The target, the flagellar secretion chaperone FliS from Bacillales, has the sequence: MQNAIQQQYLKVQVETASPGELTLLLYQGMVKSLLLAKSQFAQGNFEAMNESLHKVRAIISELIITLNMDYPIANDLRQLYEFYNRYIAEFMIKRKESMLDDVLEFARGLAETWKKAISSLKTGEQHG

The starting binder, a nanobody, has the sequence: EVQLVESGGGLVQAGGSLRLSCVASGITSGFKWAAWYRQPPGNERDWVATIHKRFAFYADSVKGRFTVSRDNAKNTLYLQMNSLEPEDTATYYCWDLGNLIWGQGTLVTVSS

A model of the two together, with the target as the first chain:
Amino acid sequence: MQNAIQQQYLKVQVETASPGELTLLLYQGMVKSLLLAKSQFAQGNFEAMNESLHKVRAIISELIITLNMDYPIANDLRQLYEFYNRYIAEFMIKRKESMLDDVLEFARGLAETWKKAISSLKTGEQHG
Amino acid sequence: EVQLVESGGGLVQAGGSLRLSCVASGITSGFKWAAWYRQPPGNERDWVATIHKRFAFYADSVKGRFTVSRDNAKNTLYLQMNSLEPEDTATYYCWDLGNLIWGQGTLVTVSS
Repeated sequence: MQNAIQQQYLKVQVETASPGELTLLLYQGMVKSLLLAKSQFAQGNFEAMNESLHKVRAIISELIITLNMDYPIANDLRQLYEFYNRYIAEFMIKRKESMLDDVLEFARGLAETWKKAISSLKTGEQHG
Repeated sequence: EVQLVESGGGLVQAGGSLRLSCVASGITSGFKWAAWYRQPPGNERDWVATIHKRFAFYADSVKGRFTVSRDNAKNTLYLQMNSLEPEDTATYYCWDLGNLIWGQGTLVTVSS
């Protein structure tokens, strides 16, 4: 069950490059742009911060578009993606720093979990 | 190794309440991103509710009746189910996205 669930999670992401590697790159891009936005927020450079956050929102939109909605887990991911996309827009208005930290933790969690899942599948495929 | 065990299912009359629990072993910081799914008899597994940090999300069919919560000190995820309807009859599964694992399920039967 656990291995099948990891395979189902990977199947909700759409390819190619391999599909898992593209998704990981998108999550890592989110983290990078959020770290930049956080630094820009601390400097009071809100114009540059908004540009960095627009990049994050564009990545989230791409993730939503590429989900395979035939799998139940995709509904969970879509809800979170849509929530955090709106949450970033809300942050741009309210400028409460803890909201930016929330989004960063979300992006880091996605990147870490996805990286582990991909590494497990590649190791198994190459050796088995 | 992380393992999830659901409990609290049973037979309940329509309009009644149940509280499901999902206890995790091997998670030292508790649930970070967790969800409840359910599988009605003869049907596919459907999303019910998700909790991530302090935010909770619900399927439209359960919004206002179900509440997801967690106690990370006890490594436990909860689903409080109120105003139960026969359509809520299903095996309920705990899902931890952080570790990509499912529990074994707990059966809820709502009689009319």

The site is a helical surface of FliS, made up of residues from Q7 to V14, P72 to Y87 and D102 to A117. It mixes aliphatic and aromatic side chains with polar and charged ones. Both chains are numbered sequentially, so the nanobody's positions follow no antibody scheme.

Every effect reported here rests on an appraisal of a modelled complex, so structures and outcomes alike are computed rather than measured. Each mutant is built on, and compared with, the best design so far, called the template. The first template is the starting nanobody, which cannot be placed on FliS with confidence.

## Mutant 1: W33H

What W33H produces, where the target is concerned, is much tighter predicted binding. With tryptophan at this CDR1 position there is no reliable complex to inspect. Histidine hydrogen-bonds to the target's D76 and rests against both D76 and L80. Its smaller, more polar ring plausibly suits a spot where a carboxylate lies beside a hydrophobic side chain. This mutant becomes the template.

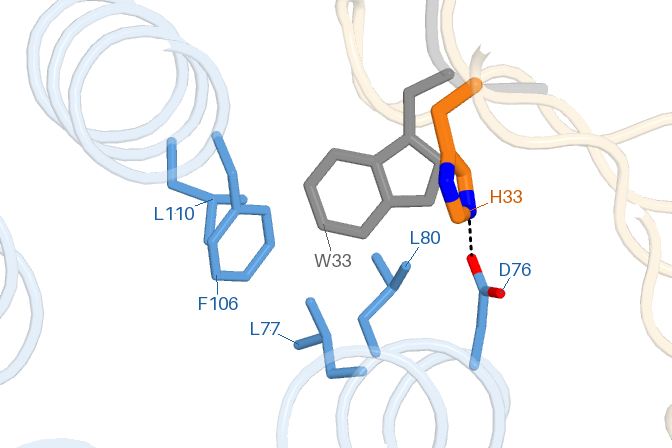
W33H among target residues D76, L77, L80, F106 and L110, with the old side chain in gray, the new one in orange and the target's residues in blue. The close-ups each come from a single predicted structure, whose polar contacts are dashed; only those that persist from model to model count as bonds in the text.

## Mutant 2: F57Y

The F57Y variant is predicted to engage the target far less strongly than the template does. In CDR2, F57 lies against the target's F83, whereas the tyrosine variant has no dependable pose. The only addition is a hydroxyl, which suggests that this aromatic contact has little tolerance for extra length or polarity. F57 is kept.

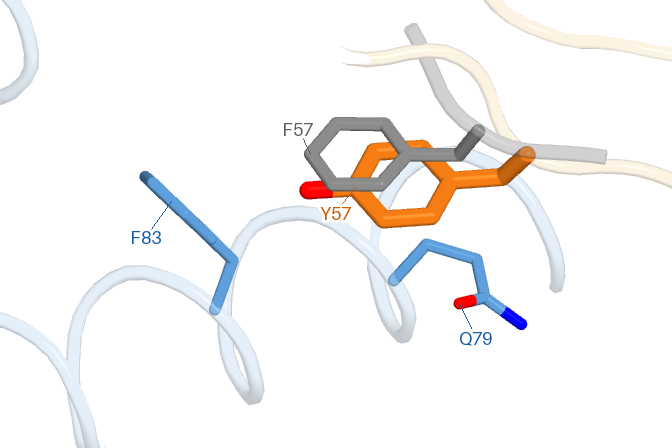
F57Y with target residues Q79 and F83.

## Mutant 3: L97I

Set against the template, L97I is judged worse in predicted binding. Leucine and isoleucine at this CDR3 position both touch the target's L77, and the mutant even adds a contact between framework W47 and the target's N75. The contacts therefore do not explain the loss, although branching nearer the backbone may fit the loop less well. L97 stays.

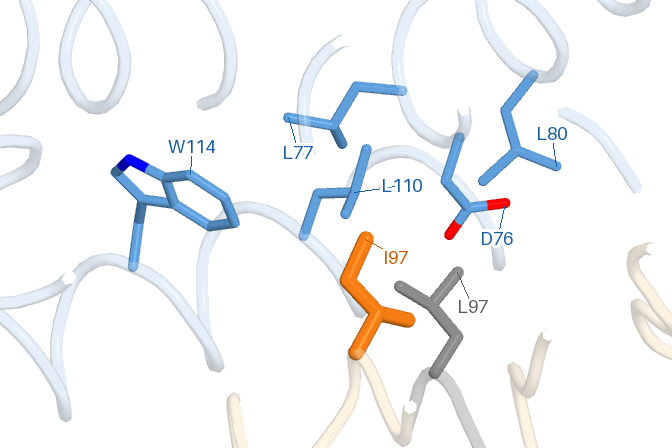
L97I with target residues D76, L77, L80, L110 and W114.

## Mutant 4: H33W/A56E/G98S

H33W/A56E/G98S produces much weaker predicted binding, and the complex is no longer modelled with confidence. In the template, A56 has no steady partner and G98 hydrogen-bonds through its backbone to the target's T113. Restoring tryptophan removes the histidine that meets the target's D76 and L80. Given the first mutant, that reversal is the likeliest cause, though the other mutations may contribute. None is adopted.

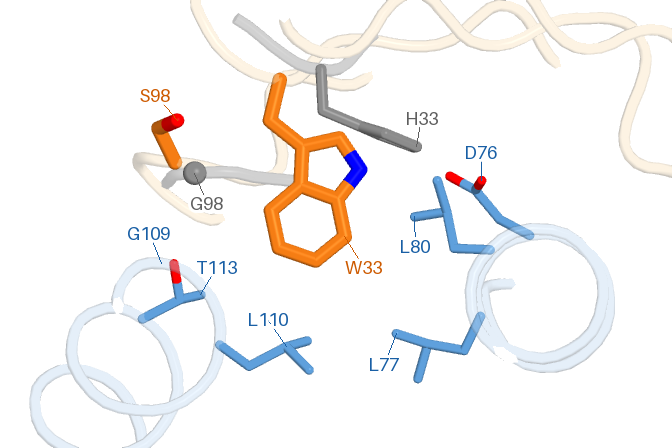
H33W and G98S with target residues D76, L77, L80, G109, L110 and T113.

## Mutant 5: F55Y/F57N/W95D

The F55Y/F57N/W95D variant is expected to hold the target far less firmly than the template, and its placement is uncertain. The binder's F55 and F57 both lean on the target's F83, while W95 in CDR3 touches the target's I73 and hydrogen-bonds to D76. The mutations make all these positions more polar, and aspartate at 95 could repel D76. Their separate effects cannot be resolved, and the template stands.

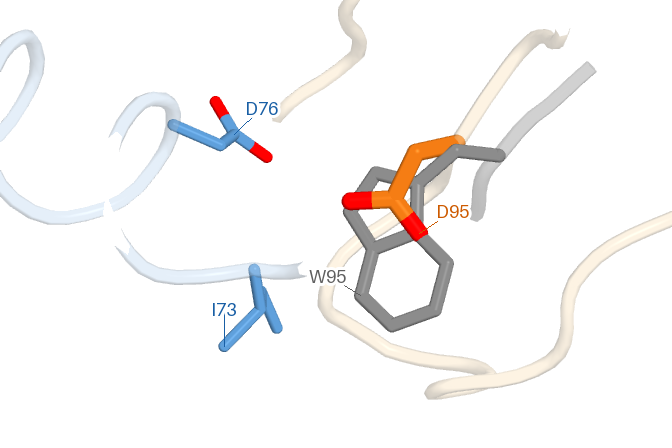
W95D with target residues I73 and D76.

## Mutant 6: A35T/F55Y/G98S

For A35T/F55Y/G98S, predicted binding is rated far below the template's, with no trustworthy pose. Threonine adds bulk in CDR1, where A35 only grazes the target's D76. Tyrosine adds a hydroxyl to a ring that meets the target's F83, and serine restricts the backbone that bonds to its T113. Any of these could matter, and the set is discarded.

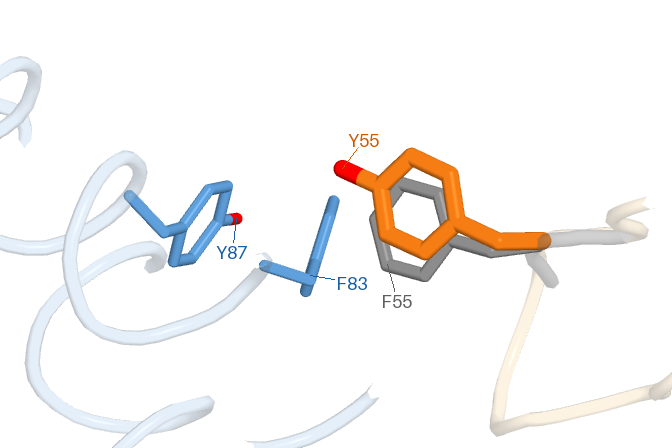
F55Y laid onto the template's pose, with target residues F83 and Y87.

## Mutant 7: A35H

What A35H brings is a steep fall in predicted binding. Alanine makes only marginal contact with the target's D76, so a longer polar side chain might seem able to reach it usefully, yet the histidine variant finds no settled position. A light contact need not mean spare room, and the ring probably crowds the interface or neighbouring binder residues. A35 is retained.

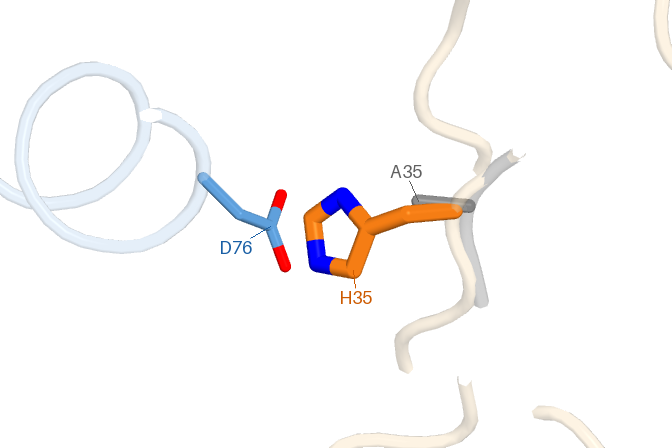
A35H laid onto the template's pose, with target residue D76.

## Mutant 8: F55L/F57S/G98R

The F55L/F57S/G98R variant is modelled as engaging FliS much more weakly than the template, in no reliable orientation. It gives up the CDR2 rings that meet the target's F83 and introduces a long, charged side chain where G98 bonds to the target's T113. Lost aromatic packing is a reasonable explanation, but the arginine cannot be excluded. The template is unchanged.

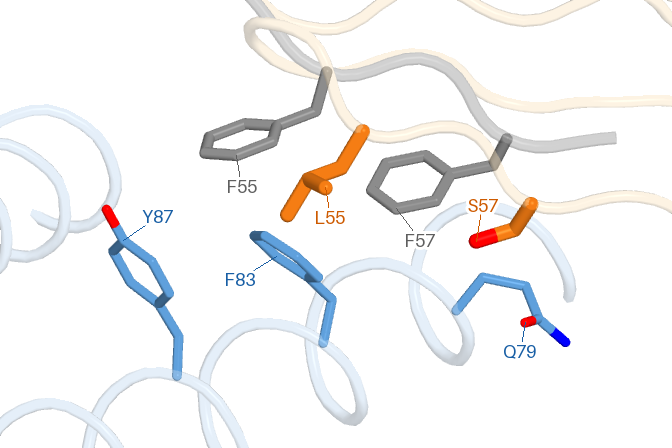
F55L and F57S with target residues Q79, F83 and Y87.

## Mutant 9: L100D

Compared with the template, L100D is judged far worse in predicted binding. L100 in CDR3 sits against the target's T113 and W114, and with aspartate the pose becomes indeterminate. A short carboxylate offers little nonpolar surface and is costly to remove from water, so this patch appears to need a hydrophobic partner. Leucine remains.

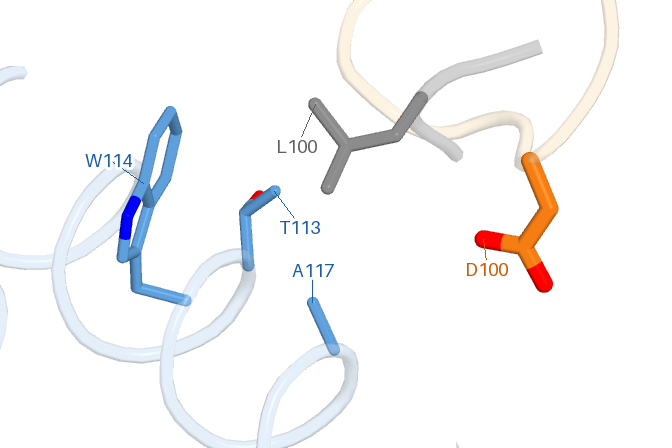
L100D laid onto the template's pose, with target residues T113, W114 and A117.

## Mutant 10: A35G/H52L/L97V

The result of A35G/H52L/L97V is much weaker predicted binding and no well-defined complex. H52 in CDR2 contacts the target's L80 and Y84 and hydrogen-bonds to Y84, a bond that a leucine side chain cannot make. Glycine removes the methyl group near the target's D76, and valine shortens the side chain that reaches its L77. The loss may be cumulative, and nothing is carried forward.

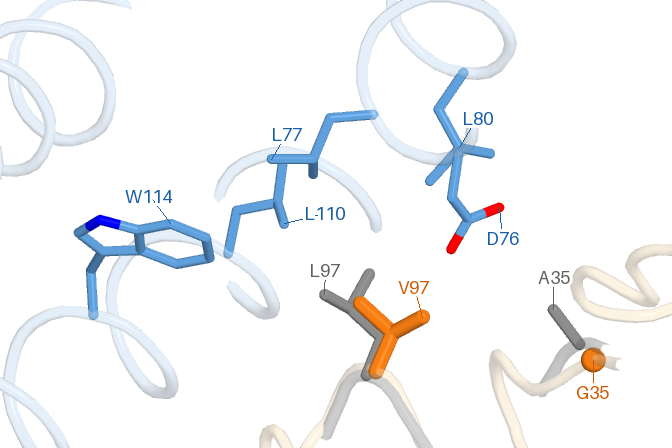
L97V and A35G laid onto the template's pose, with target residues D76, L77, L80, L110 and W114.

## Mutant 11: T50I/F55W/L100A

The T50I/F55W/L100A variant is predicted to bind far less strongly than the template and cannot be positioned reliably. Isoleucine lacks the hydroxyl with which T50 in CDR2 can hydrogen-bond to the target's D76. Tryptophan enlarges the ring beside the target's F83, while alanine withdraws most of the side chain facing T113 and W114. No single cause is isolated, and the template is kept.

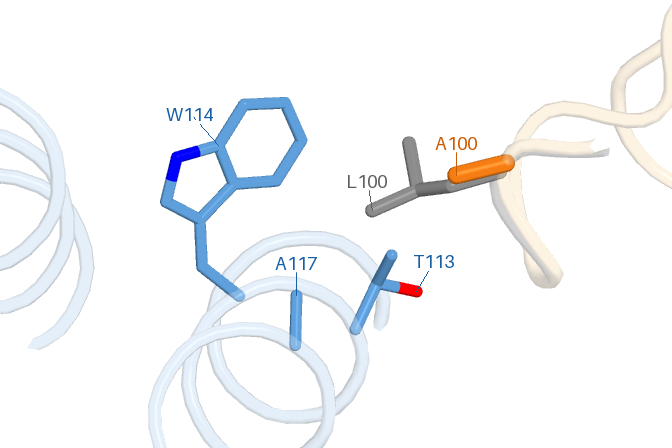
L100A laid onto the template's pose, with target residues T113, W114 and A117.

## Mutant 12: K53I/G98S/L100P

K53I/G98S/L100P is assessed as far poorer than the template in predicted binding, again without a credible pose. Isoleucine cannot form the salt bridges that K53 in CDR2 makes with the target's D102 and E105. Proline replaces the leucine that meets the target's T113 and W114 and, together with serine at 98, may reshape CDR3. The mutant is set aside.

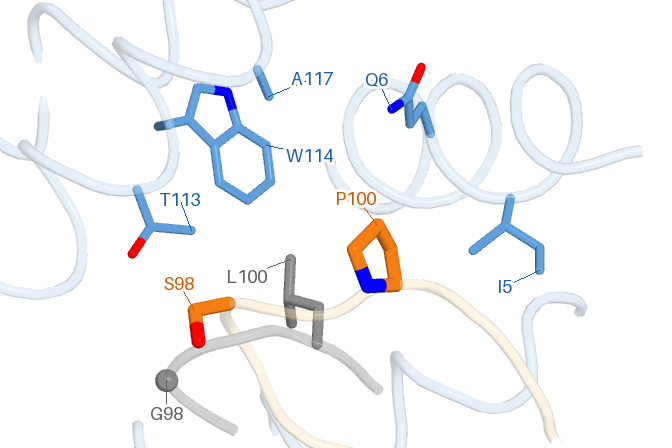
L100P and G98S with target residues I5, Q6, T113, W114 and A117.

## Mutant 13: K53S/W95M/G98S

What K53S/W95M/G98S yields is tighter predicted binding, in a shifted pose. S53 gives up lysine's salt bridges and only brushes the target's Y84 and E105. M95 rests on the target's L10, in place of tryptophan's contacts with I73 and D76, and S98 preserves the backbone hydrogen bond to T113.

Elsewhere, the binder's W47 gains packing against the target's N75 and D76, and T50 against D76. The binder's L97, L100 and W102 lose contact with the target's L77, W114 and P72, respectively. Flexible methionine may let the nanobody settle differently, but no mutation can be credited alone. The result does show that the K53 salt bridges are dispensable in this combination, and that G98S, present in several earlier losses, can be tolerated. This mutant becomes the template.

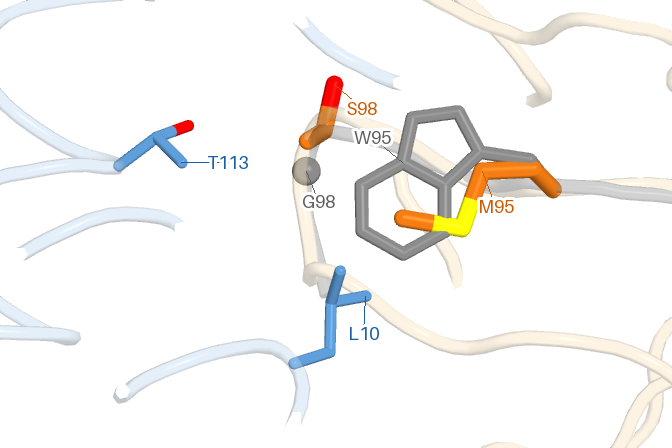
W95M and G98S with target residues L10 and T113, the previous binder being laid onto the mutant's pose.

## Mutant 14: F57V

The F57V variant is expected to engage the target much less strongly than the new template. Phenylalanine now spans the target's L80 and F83, whereas valine reaches only F83. Farther away, the binder's M95 and W102 lose the target's L10, and L100 loses V14. Together with F57Y, this suggests that position 57 needs both the size and the nonpolar edge of a phenyl ring. F57 stays.

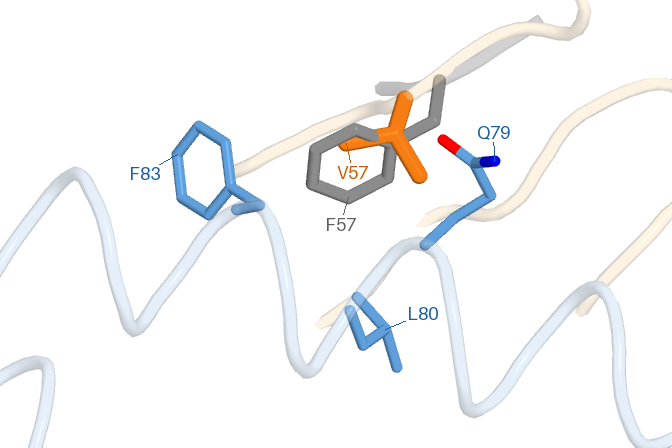
F57V with target residues Q79, L80 and F83.

## Mutant 15: A35K/S53F/L97E

Against the template, A35K/S53F/L97E is judged far worse in predicted binding, and the pose moves. Unlike alanine, K35 forms a salt bridge with the target's D76 and a hydrogen bond to Y9. F53 lies against the target's E105 and G109, while E97 trades leucine's contacts with I73 and D76 for T113.

The binder's H33, F55 and M95 gain contacts with the target's G109, D102 and Y9, respectively. However, H33 loses its hydrogen bond to D76 and its packing against L80, and framework Y37 no longer rests on the target's P72. The new interactions seem not to repay the disruption around H33, and the mutant is not adopted.

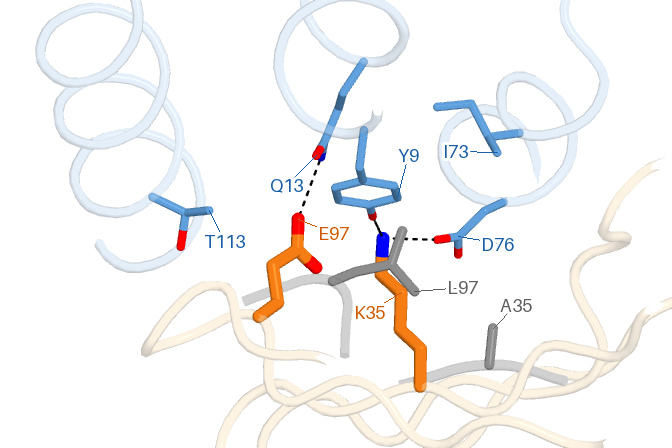
L97E and A35K with target residues Y9, Q13, I73, D76 and T113.

## Mutant 16: S98D

S98D leaves predicted binding essentially unaltered. Aspartate keeps the hydrogen bond to the target's T113, as serine and glycine do, presumably because it is made by the backbone. The binder's L100 and W102 lose contact with the target's V14 and L10, respectively, at little apparent cost. With no clear gain, S98 is retained.

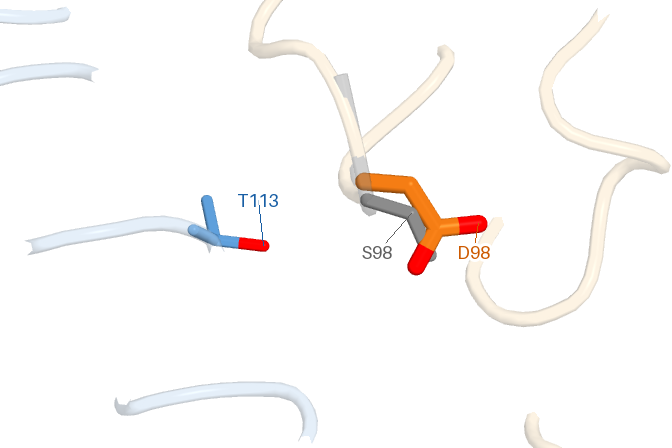
S98D with target residue T113.

## What FliS asks of a binder

The best design overall is mutant 13, which carries W33H/K53S/W95M/G98S. Its interface is modelled with confidence, and its predicted binding is far better than that of the starting nanobody.

Its sequence is: EVQLVESGGGLVQAGGSLRLSCVASGITSGFKHAAWYRQPPGNERDWVATIHSRFAFYADSVKGRFTVSRDNAKNTLYLQMNSLEPEDTATYYCMDLSNLIWGQGTLVTVSS

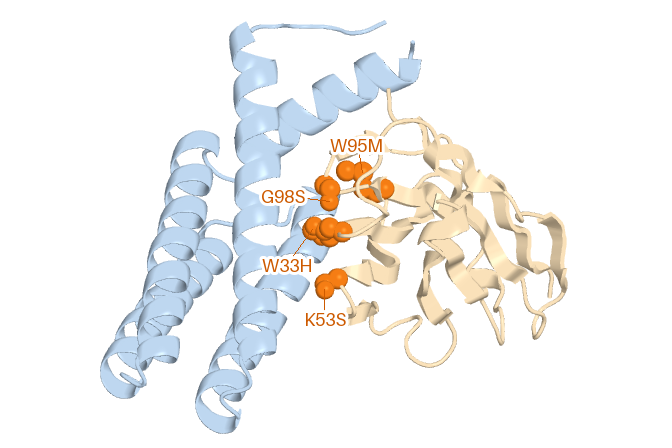
The whole final complex, with the target in pale blue, the binder in pale orange and the side chains that differ from the start as orange spheres.

The predictions favor an interface centred on the target's D76, L80 and F83. D76 takes hydrogen bonds from compact polar side chains, the binder's H33 and T50, with a small residue nearby at 35. The target's L80, F83, Y84 and Y87 are covered by the rings of the binder's H52, F55 and F57. Support is most direct for histidine at 33 and phenylalanine at 57, since positions 50, 52 and 55 are changed only in combination.

In CDR3, the predictions favor nonpolar side chains: M95 against the target's L10, L97 against I73 and D76, and L100 against L10, V14 and T113. Position 98 contributes through its backbone and accepts serine or aspartate. The binder's K32 and R54 form salt bridges with the target's E105 and D102, and its framework Y37, W47 and W102 add packing, though none of these is tested by mutation.

The changes to avoid in the binder, on these predictions, are tryptophan at 33, bulk at 35, tyrosine or valine at 57, isoleucine at 97 and aspartate at 100. New polar contacts also appear to be a poor trade when they come with the loss of H33's hold on the target's D76 and L80.